User: The target is an HPt domain-containing protein from Enterocloster clostridioformis.

Target sequence: MDEVRKERLMVAGIDVNGTLERFMGNEALLEQMLNKFKDDTHFQKLLEAAKQLNGDEGLSFSHTLKGMCGNLGMTELYELFDRQVRIFRGGDIADAFALLSEITPVYERMMEAICGVA

Starting nanobody, numbered sequentially: QVQLVESGGGLVQAGGSLRLSCAASGRTDDIGRMGWFRQAPGKEREFVAVVFAYLGGTDYAHSVKGRFTISRDNAKNTVYLQMNSLKPEDTAVYYCAVEDSFSAGGRKDYWGQGTQVTVSS

Computed backbone of the complex, before any changes:
């Protein structure tokens, strides 16, 4: 992972240095896991659950996405999914899905940074 | 608030296999990674293997690559270490460790009590 890519990820809001510490300095593993996030389908499944107002699936997918963000040091996105999980668990399905309007642009910023598309 | 119980250690001849297990209980909702470390007599504790809970990435110490496999059972909150082609130098106390990812920047590791693995020549 070159320094330009590290800087791009950090500017997008990924805690690259803290994440590399948790990966024991293994940059190749970090790249592998960034690629797994890029190819992951849970966000698309969460959007589909929102169309169906399926709170059980929404909670499950939101919780998984929160965990992925935690693995990668995506602090802002992690906190948004954490809030969404809490709203789901409180039983307010519509308000939980409404948070997608805040989540989606941050998620897209993470994806753009990972893919290298400016 | 995370409790770890290791099992599966024992005595085995060189070339043999063992499977270690580590069951996590308590506040397991935010476990971000699980792994194994080992400590041989008179040596420092060293990294063996790690698996990440959600994205599934793994890493291994160079000395065990190709012989050891880490895996995770999400339903049981359990991590496994399959150890094949065991060598006398693999003799150590093996420790399970998990990371609570909820405390970003101040993440806390939890450790098991360890399980003895002895490989006879």
């Amino acid at each position: 992972m070159d320094e330009v890519r590290k800087e791009r990820l950090m500017v997008a809001g990924i805690d690259v240095n803290g994440t590399l510490e948790r990966f024991m300095g293994n940059e190749a593993l970090l790249e592998q896991m960034l690629n797994k996030f890029k190819d992951d389908t849970h966000f698309q499944k969460l959007l589909e659950a929102a169309k169906q107002l399926n709170g059980d699936e929404g909670l499950s997918f939101s919780h998984t996405l929160k965990g992925m963000c935690g693995n990668l040091g995506m602090t802002e996105l992690y906190e948004l999914f954490d809030r969404q999980v809490r709203i789901f668990r409180g039983g307010d399905i519509a308000d939980a899905f409404a948070l997608l309007s805040e989540i989606t642009p941050v998620y897209e910023r993470m994806m753009e940074a990972i893919c290298g598309v400016a | 608030q995370v409790q770890l119980v290791e099992s599966g250690g024992g005595l085995v001849q060189a070339g043999g296999s063992l499977r270690l297990s580590c069951a996590a209980s308590g506040r397991t909702d935010d476990i971000g990674r699980m792994g194994w470390f080992r400590q041989a007599p008179g040596k420092e504790r060293e990294f063996v293997a790690v698996v990440f809970a959600y994205l599934g990435g793994t890493d291994y110490a160079h000395s065990v690559k190709g012989r050891f496999t880490i895996s995770r059972d999400n339903a049981k909150n359990t991590v496994y270490l399959q150890m094949n082609s065991l060598k006398p130098e693999d003799t150590a106390v093996y420790y399970c460790a998990v990371e609570d990812s909820f405390s970003a920047g101040g993440r806390k590791d939890y450790w098991g009590q360890g399980t003895q693995v002895t490989v006879s020549s």

All structures and changes in binding here are computed, not measured.

Does the nanobody with A53→H and Y54→L in CDR2 bind more tightly than the starting baseline?

Reply: No, it is predicted to bind far less tightly. Y54 lies against target H63, T64, G67 and M68; leucine loses H63, and binder L55 loses a backbone hydrogen bond to target N71. Position 53 only grazes N71 either way. Losing the ring may matter, but the substitutions are not separated.

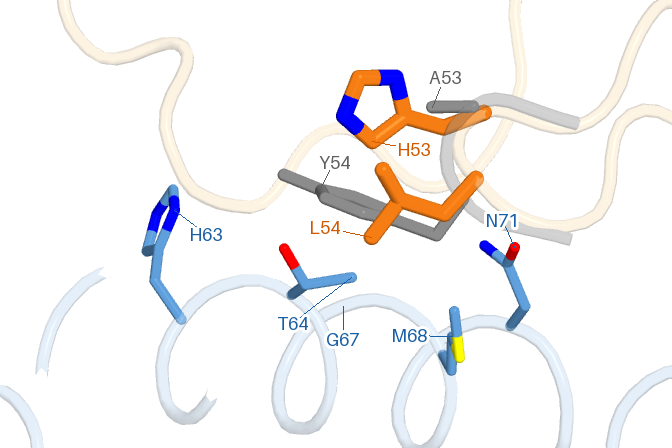
A53→H and Y54→L near target H63, T64, G67, M68 and N71, with old side chains gray, new ones orange and target residues blue. Dashes in these pictures mark polar contacts in a single prediction; the text goes by what most predictions agree on, which may be fewer bonds.

User: How does L55→F in CDR2 compare with the baseline?

Reply: It probably underperforms. L55 nestles among target M33, K36, M68 and L72. Phenylalanine adds target F37 and N71, but backbone hydrogen bonds from binder positions 54 and 55 to N71 disappear, suggesting that its bulk displaces the loop.

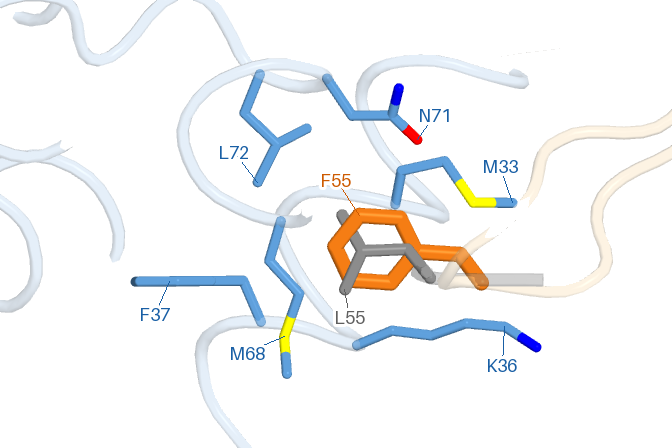
L55→F among target M33, K36, F37, M68, N71 and L72.

User: Does G32→L in CDR1 undermine what the baseline does well?

Reply: No, it is predicted to build on it, and becomes the baseline. Leucine keeps the backbone hydrogen bond to target N71 and covers target G70, plausibly filling space that two glycines leave empty. Binder E99 also gains a salt bridge to target R22.

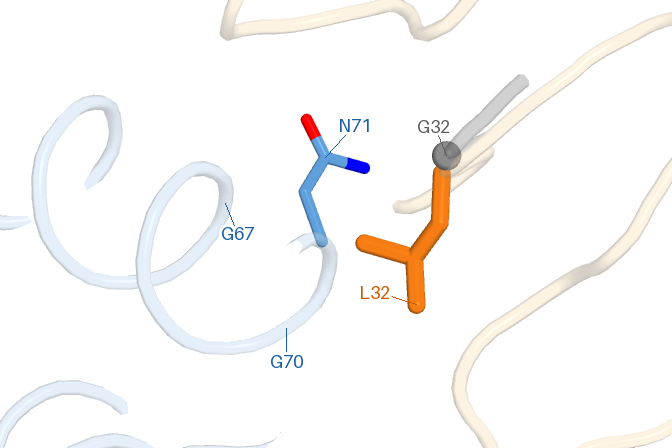
G32→L beside target G67, G70 and N71.

User: With D29→L in CDR1 and Y54→M, does the nanobody hold on more tightly?

Reply: Seemingly not; its predicted grip loosens greatly. Leucine forfeits the aspartate's salt bridge to target R89 and backbone hydrogen bond to H63. Methionine keeps only target G67 and M68 of the tyrosine's partners. Either substitution could be responsible.

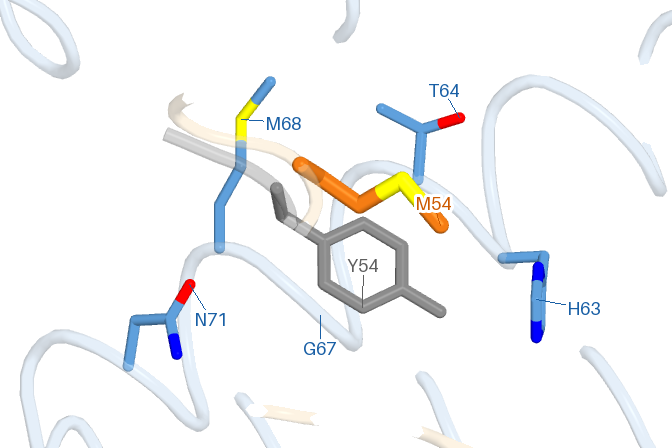
Y54→M near target H63, T64, G67, M68 and N71.

User: Is the effect of G57→N in CDR2 on affinity positive, negative or null?

Reply: Positive in the prediction, so it joins the baseline. Glycine hardly reaches target L29, M33 and K36, while asparagine rests against all three, probably filling a gap.

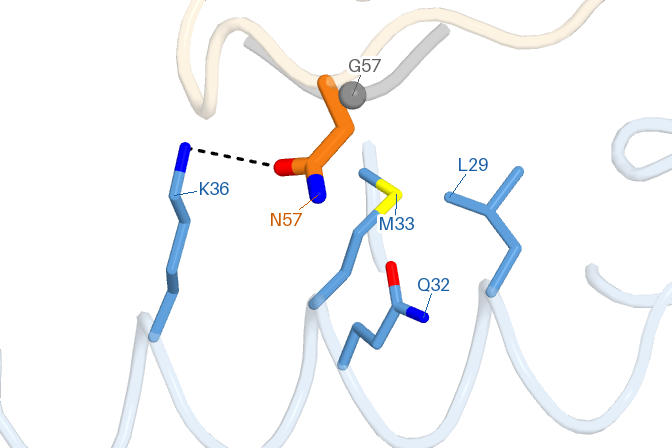
G57→N beside target L29, Q32, M33 and K36.

User: Does E99→Y in CDR3 make a weaker binder?

Reply: Yes, a weaker one is predicted. Glutamate pairs with the positive charge of target R22, whereas neutral tyrosine only brushes R22 and M24. Binder D100 takes over the salt bridge, apparently without making up the loss.

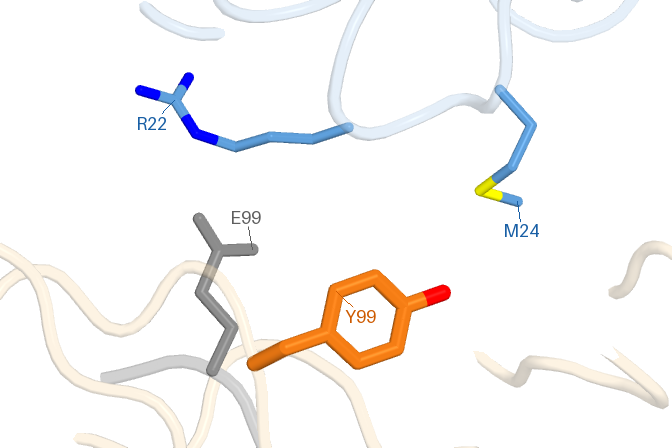
E99→Y near target R22 and M24.

User: Does F52→M in CDR2 bind more tightly than the baseline?

Reply: No, about as tightly in the prediction, and the baseline keeps F52. Methionine loses target L29 but retains F23, M33 and N71, so a flexible hydrophobic chain seems adequate here.

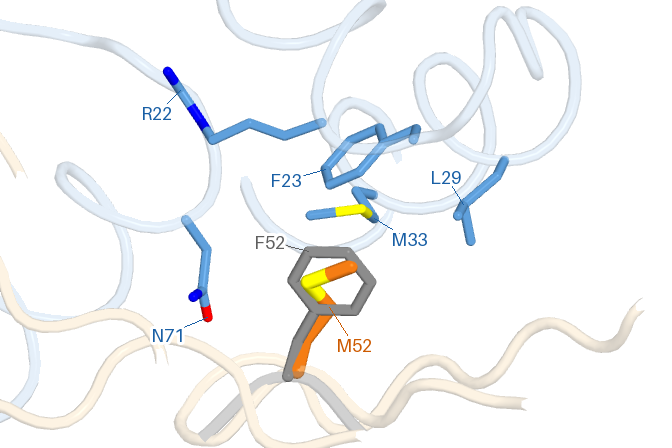
F52→M near target F23, L29, M33 and N71.

User: How do L55→F and N57→I together compare with the baseline?

Reply: They probably underperform by a wide margin. Isoleucine adds target Q32 and phenylalanine reaches F37, but position 55 loses its backbone hydrogen bonds to target K36 and N71, and binder L32 loses its own to N71. Crowding is plausible, though isoleucine's share is unclear.

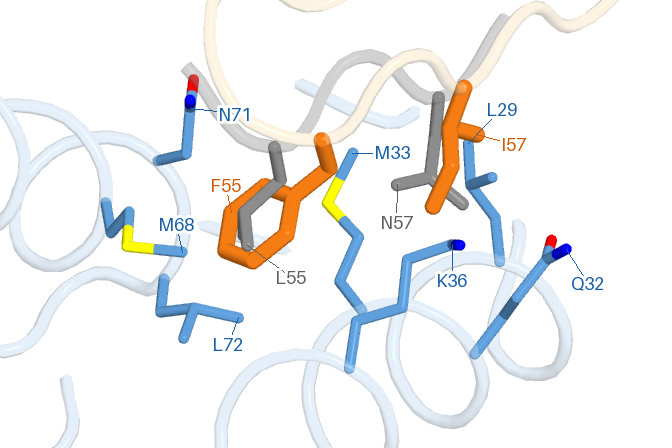
L55→F and N57→I near target L29, Q32, M33, K36, M68 and N71.

User: Do T58→V in CDR2 and S101→Q in CDR3 undermine the baseline?

Reply: No, the variant is predicted to keep pace, and neither is carried forward. Position 58 only skims target L29 either way, while 101 trades a hydrogen bond to target Y78 for packing against it.

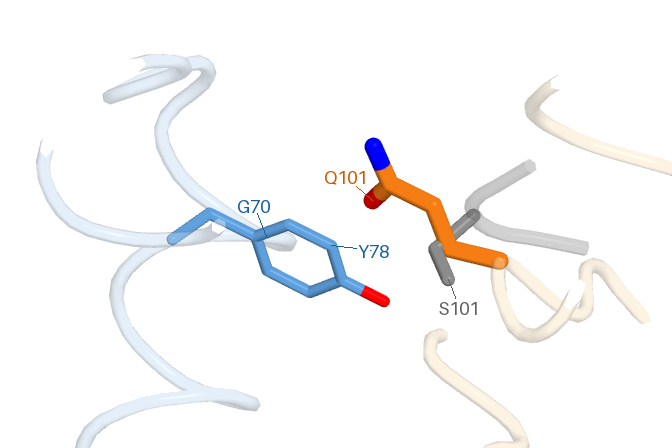
S101→Q near target G70 and Y78.

User: Does the L55→R variant hold on more tightly?

Reply: Seemingly not; its predicted grip is far looser. No reliable binding arrangement emerges, so its contacts are unknown. A positive charge likely suits neither leucine's hydrophobic partners, target M33, M68 and L72, nor nearby K36.

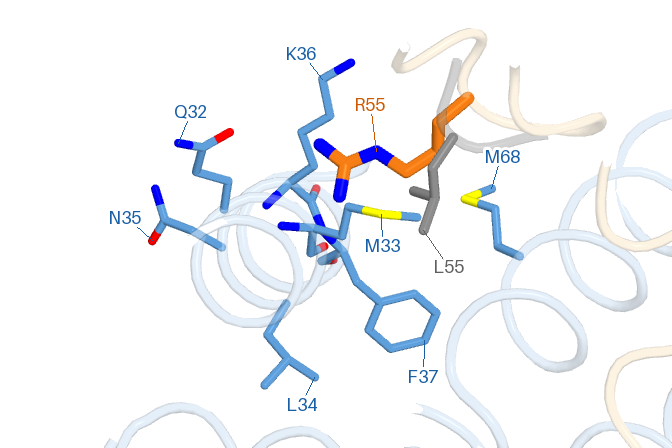
L55→R laid onto the earlier design's pose, near target M33, K36, F37 and M68.

User: What effect do F102→Y and R107→G in CDR3 have on affinity?

Reply: A positive one is predicted, and both enter the baseline. F102 only grazes target R86. Tyrosine instead lies against target R22, G70, G73, T75 and Y78, hydrogen bonding to D15 and T75 and, through the backbone, Y78. Glycine removes a positive charge beside target R22. Both could help; this step cannot divide the credit.

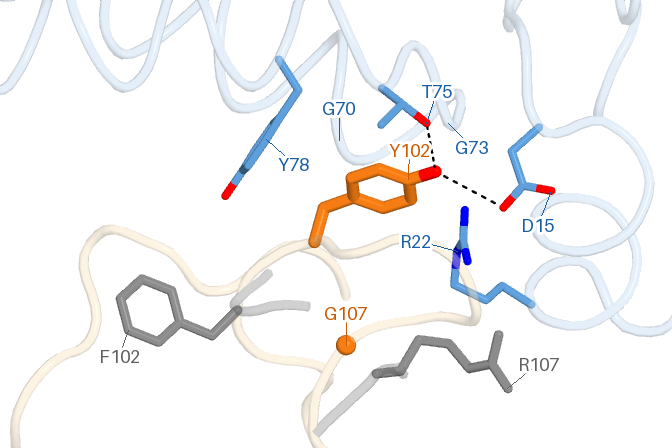
F102→Y and R107→G, with the old binder laid onto the new pose, near target D15, R22, T75 and Y78.

User: Do S101→Y and Y102→S make a weaker binder?

Reply: Yes, weaker in the prediction. Y101 leans on target Y78, but S102 makes no lasting contact. A tyrosine one position earlier apparently cannot replace Y102's network.

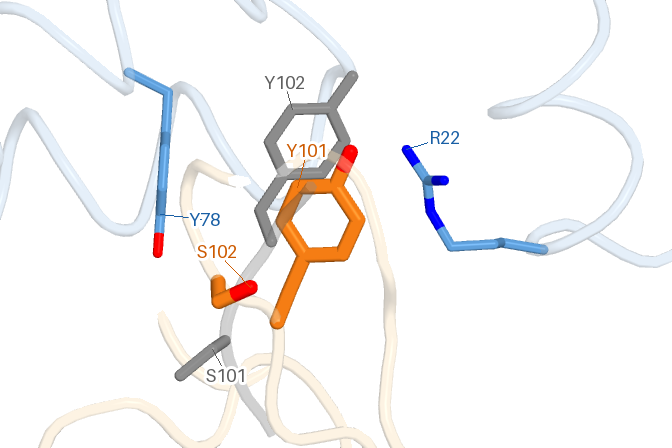
S101→Y and Y102→S, with the old binder laid onto the new pose, near target R22 and Y78.

User: Does L32→Y bind more tightly than the baseline?

Reply: No, far less tightly in the prediction. Tyrosine keeps leucine's contacts with target G67, G70 and N71 and adds Y78, but binder Y102 loses its hydrogen bonds to target D15 and Y78. The two rings may compete for space.

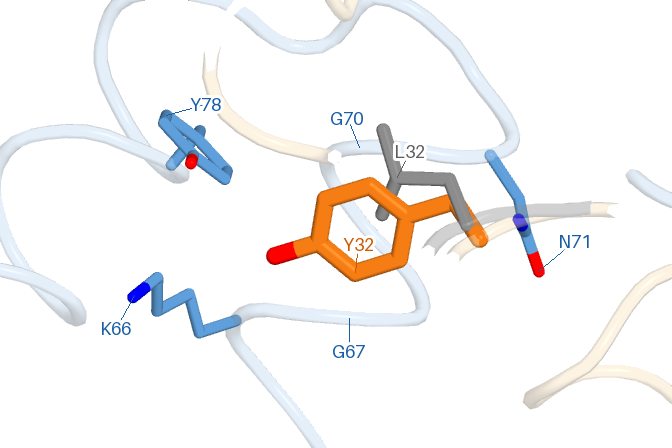
L32→Y near target K66, G67, G70, N71 and Y78.

User: How do A53→V and Y54→F compare with the baseline?

Reply: They probably outperform it, and both are kept. Phenylalanine preserves tyrosine's contacts with target H63, T64, G67, M68 and N71, suggesting the hydroxyl is dispensable. Valine still only grazes N71. Binder D30 gains a hydrogen bond to target H63, but the contacts don't reveal which substitution helps.

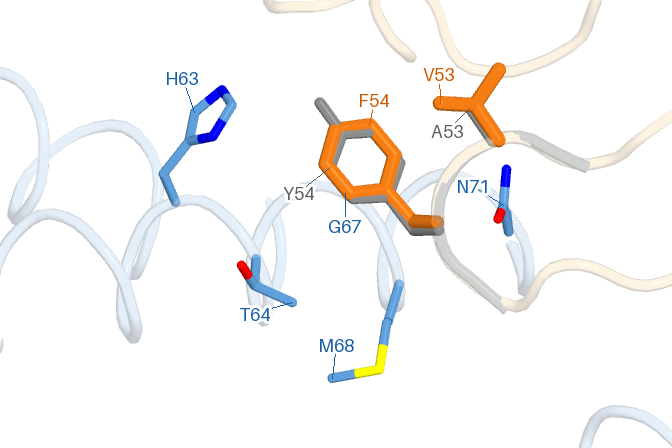
A53→V and Y54→F near target H63, T64, G67, M68 and N71.

User: Does Y102→Q undermine the baseline?

Reply: Yes, it is predicted to. Glutamine can hydrogen bond, yet holds none of tyrosine's contacts, including target D15, T75 and Y78. This single substitution suggests the site needs the ring as well as a polar tip.

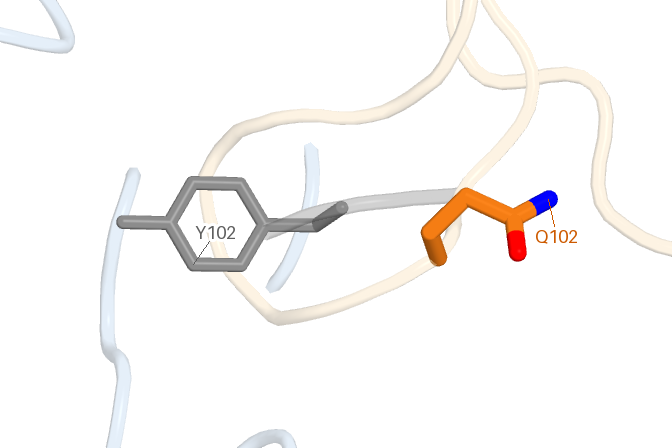
Y102→Q, with the old binder laid onto the new pose and no target residue close enough to draw.

User: Does the F54→Q variant hold on more tightly?

Reply: Seemingly not; its predicted grip loosens sharply. Glutamine keeps target G67, M68 and N71 but loses H63 and T64. Together with the leucine and methionine variants, this suggests a broad, flat ring best covers this stretch of helix.

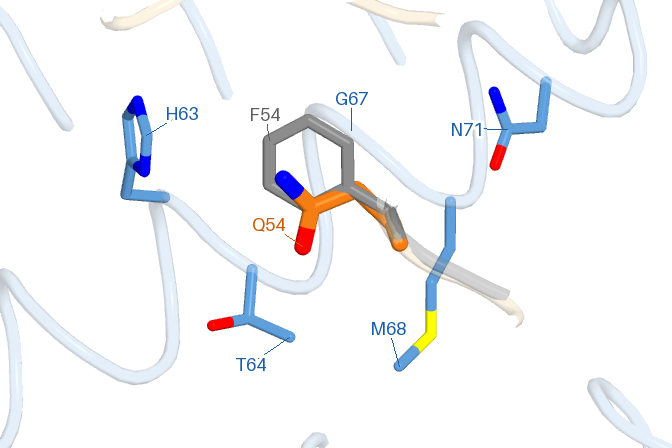
F54→Q near target H63, T64, G67, M68 and N71.

User: What is the effect of F52→P on affinity?

Reply: Strongly negative in the prediction. Like the tolerated methionine, proline keeps target F23, M33 and N71 and loses L29, so those contacts don't explain it. Its rigid backbone may distort the binder, whose Y102 also loses target D15, G70 and G73.

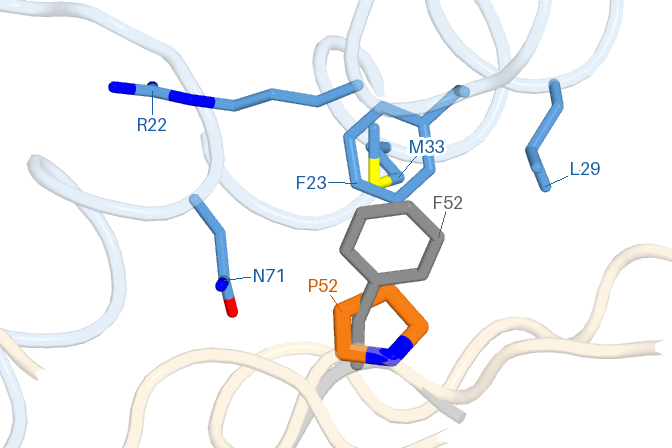
F52→P near target F23, L29, M33 and N71.

User: On the current baseline, does L55→F make a weaker binder?

Reply: Yes, it is predicted to be weaker. Phenylalanine reaches target F37, but binder positions 54 and 55 lose their backbone hydrogen bonds to target N71, again suggesting too much bulk.

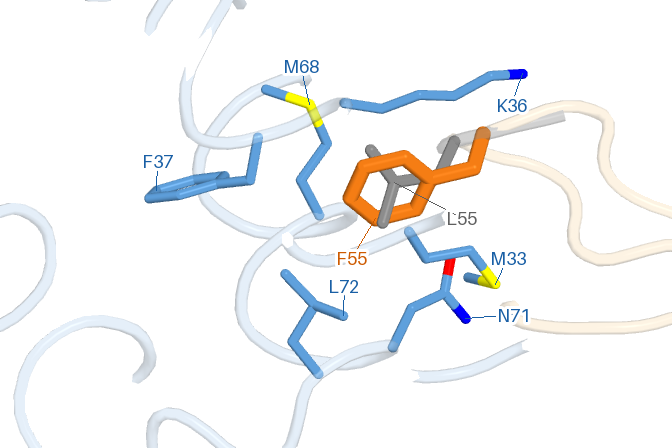
L55→F among target M33, K36, F37, M68, N71 and L72.

User: Which design is best overall, and what does this target want?

Reply: The best carries G32→L, A53→V, Y54→F, G57→N, F102→Y and R107→G. It is predicted to bind far better than the start, with a confidently modelled interface.

Final sequence: QVQLVESGGGLVQAGGSLRLSCAASGRTDDILRMGWFRQAPGKEREFVAVVFVFLGNTDYAHSVKGRFTISRDNAKNTVYLQMNSLKPEDTAVYYCAVEDSYSAGGGKDYWGQGTQVTVSS

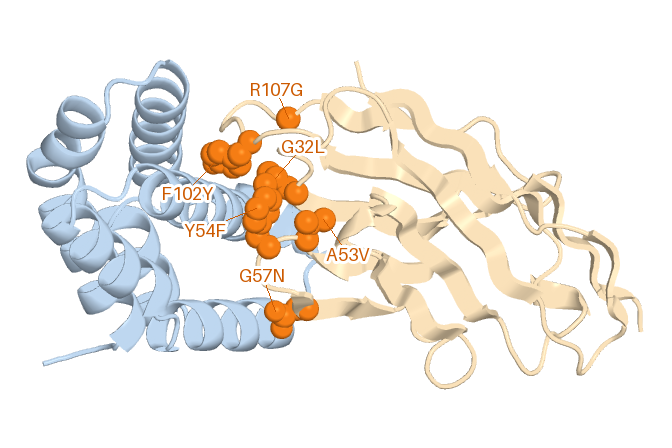
The final complex, with the target pale blue, the binder pale orange and side chains that differ from the start as orange spheres.

In CDR2, the predictions favor phenylalanine or methionine at 52 against target F23 and M33, an aromatic ring at 54 across target H63, T64, G67 and M68, leucine at 55 among target M33, M68 and L72, and asparagine at 57, which ends up hydrogen bonded to target K36. Elsewhere they favor leucine at 32 over target G67 and G70, glutamate at 99 facing target R22, and tyrosine at 102 reaching target D15, T75 and Y78. The best design also keeps salt bridges from binder D29 and D30 to target R89 and K66.

The predictions argue against bulky rings at 32 and 55, arginine at 55, proline at 52, and giving up the ring at 54 or 102. They favor filling gaps while preserving the backbone hydrogen bonds from binder 32, 54 and 55 to target N71.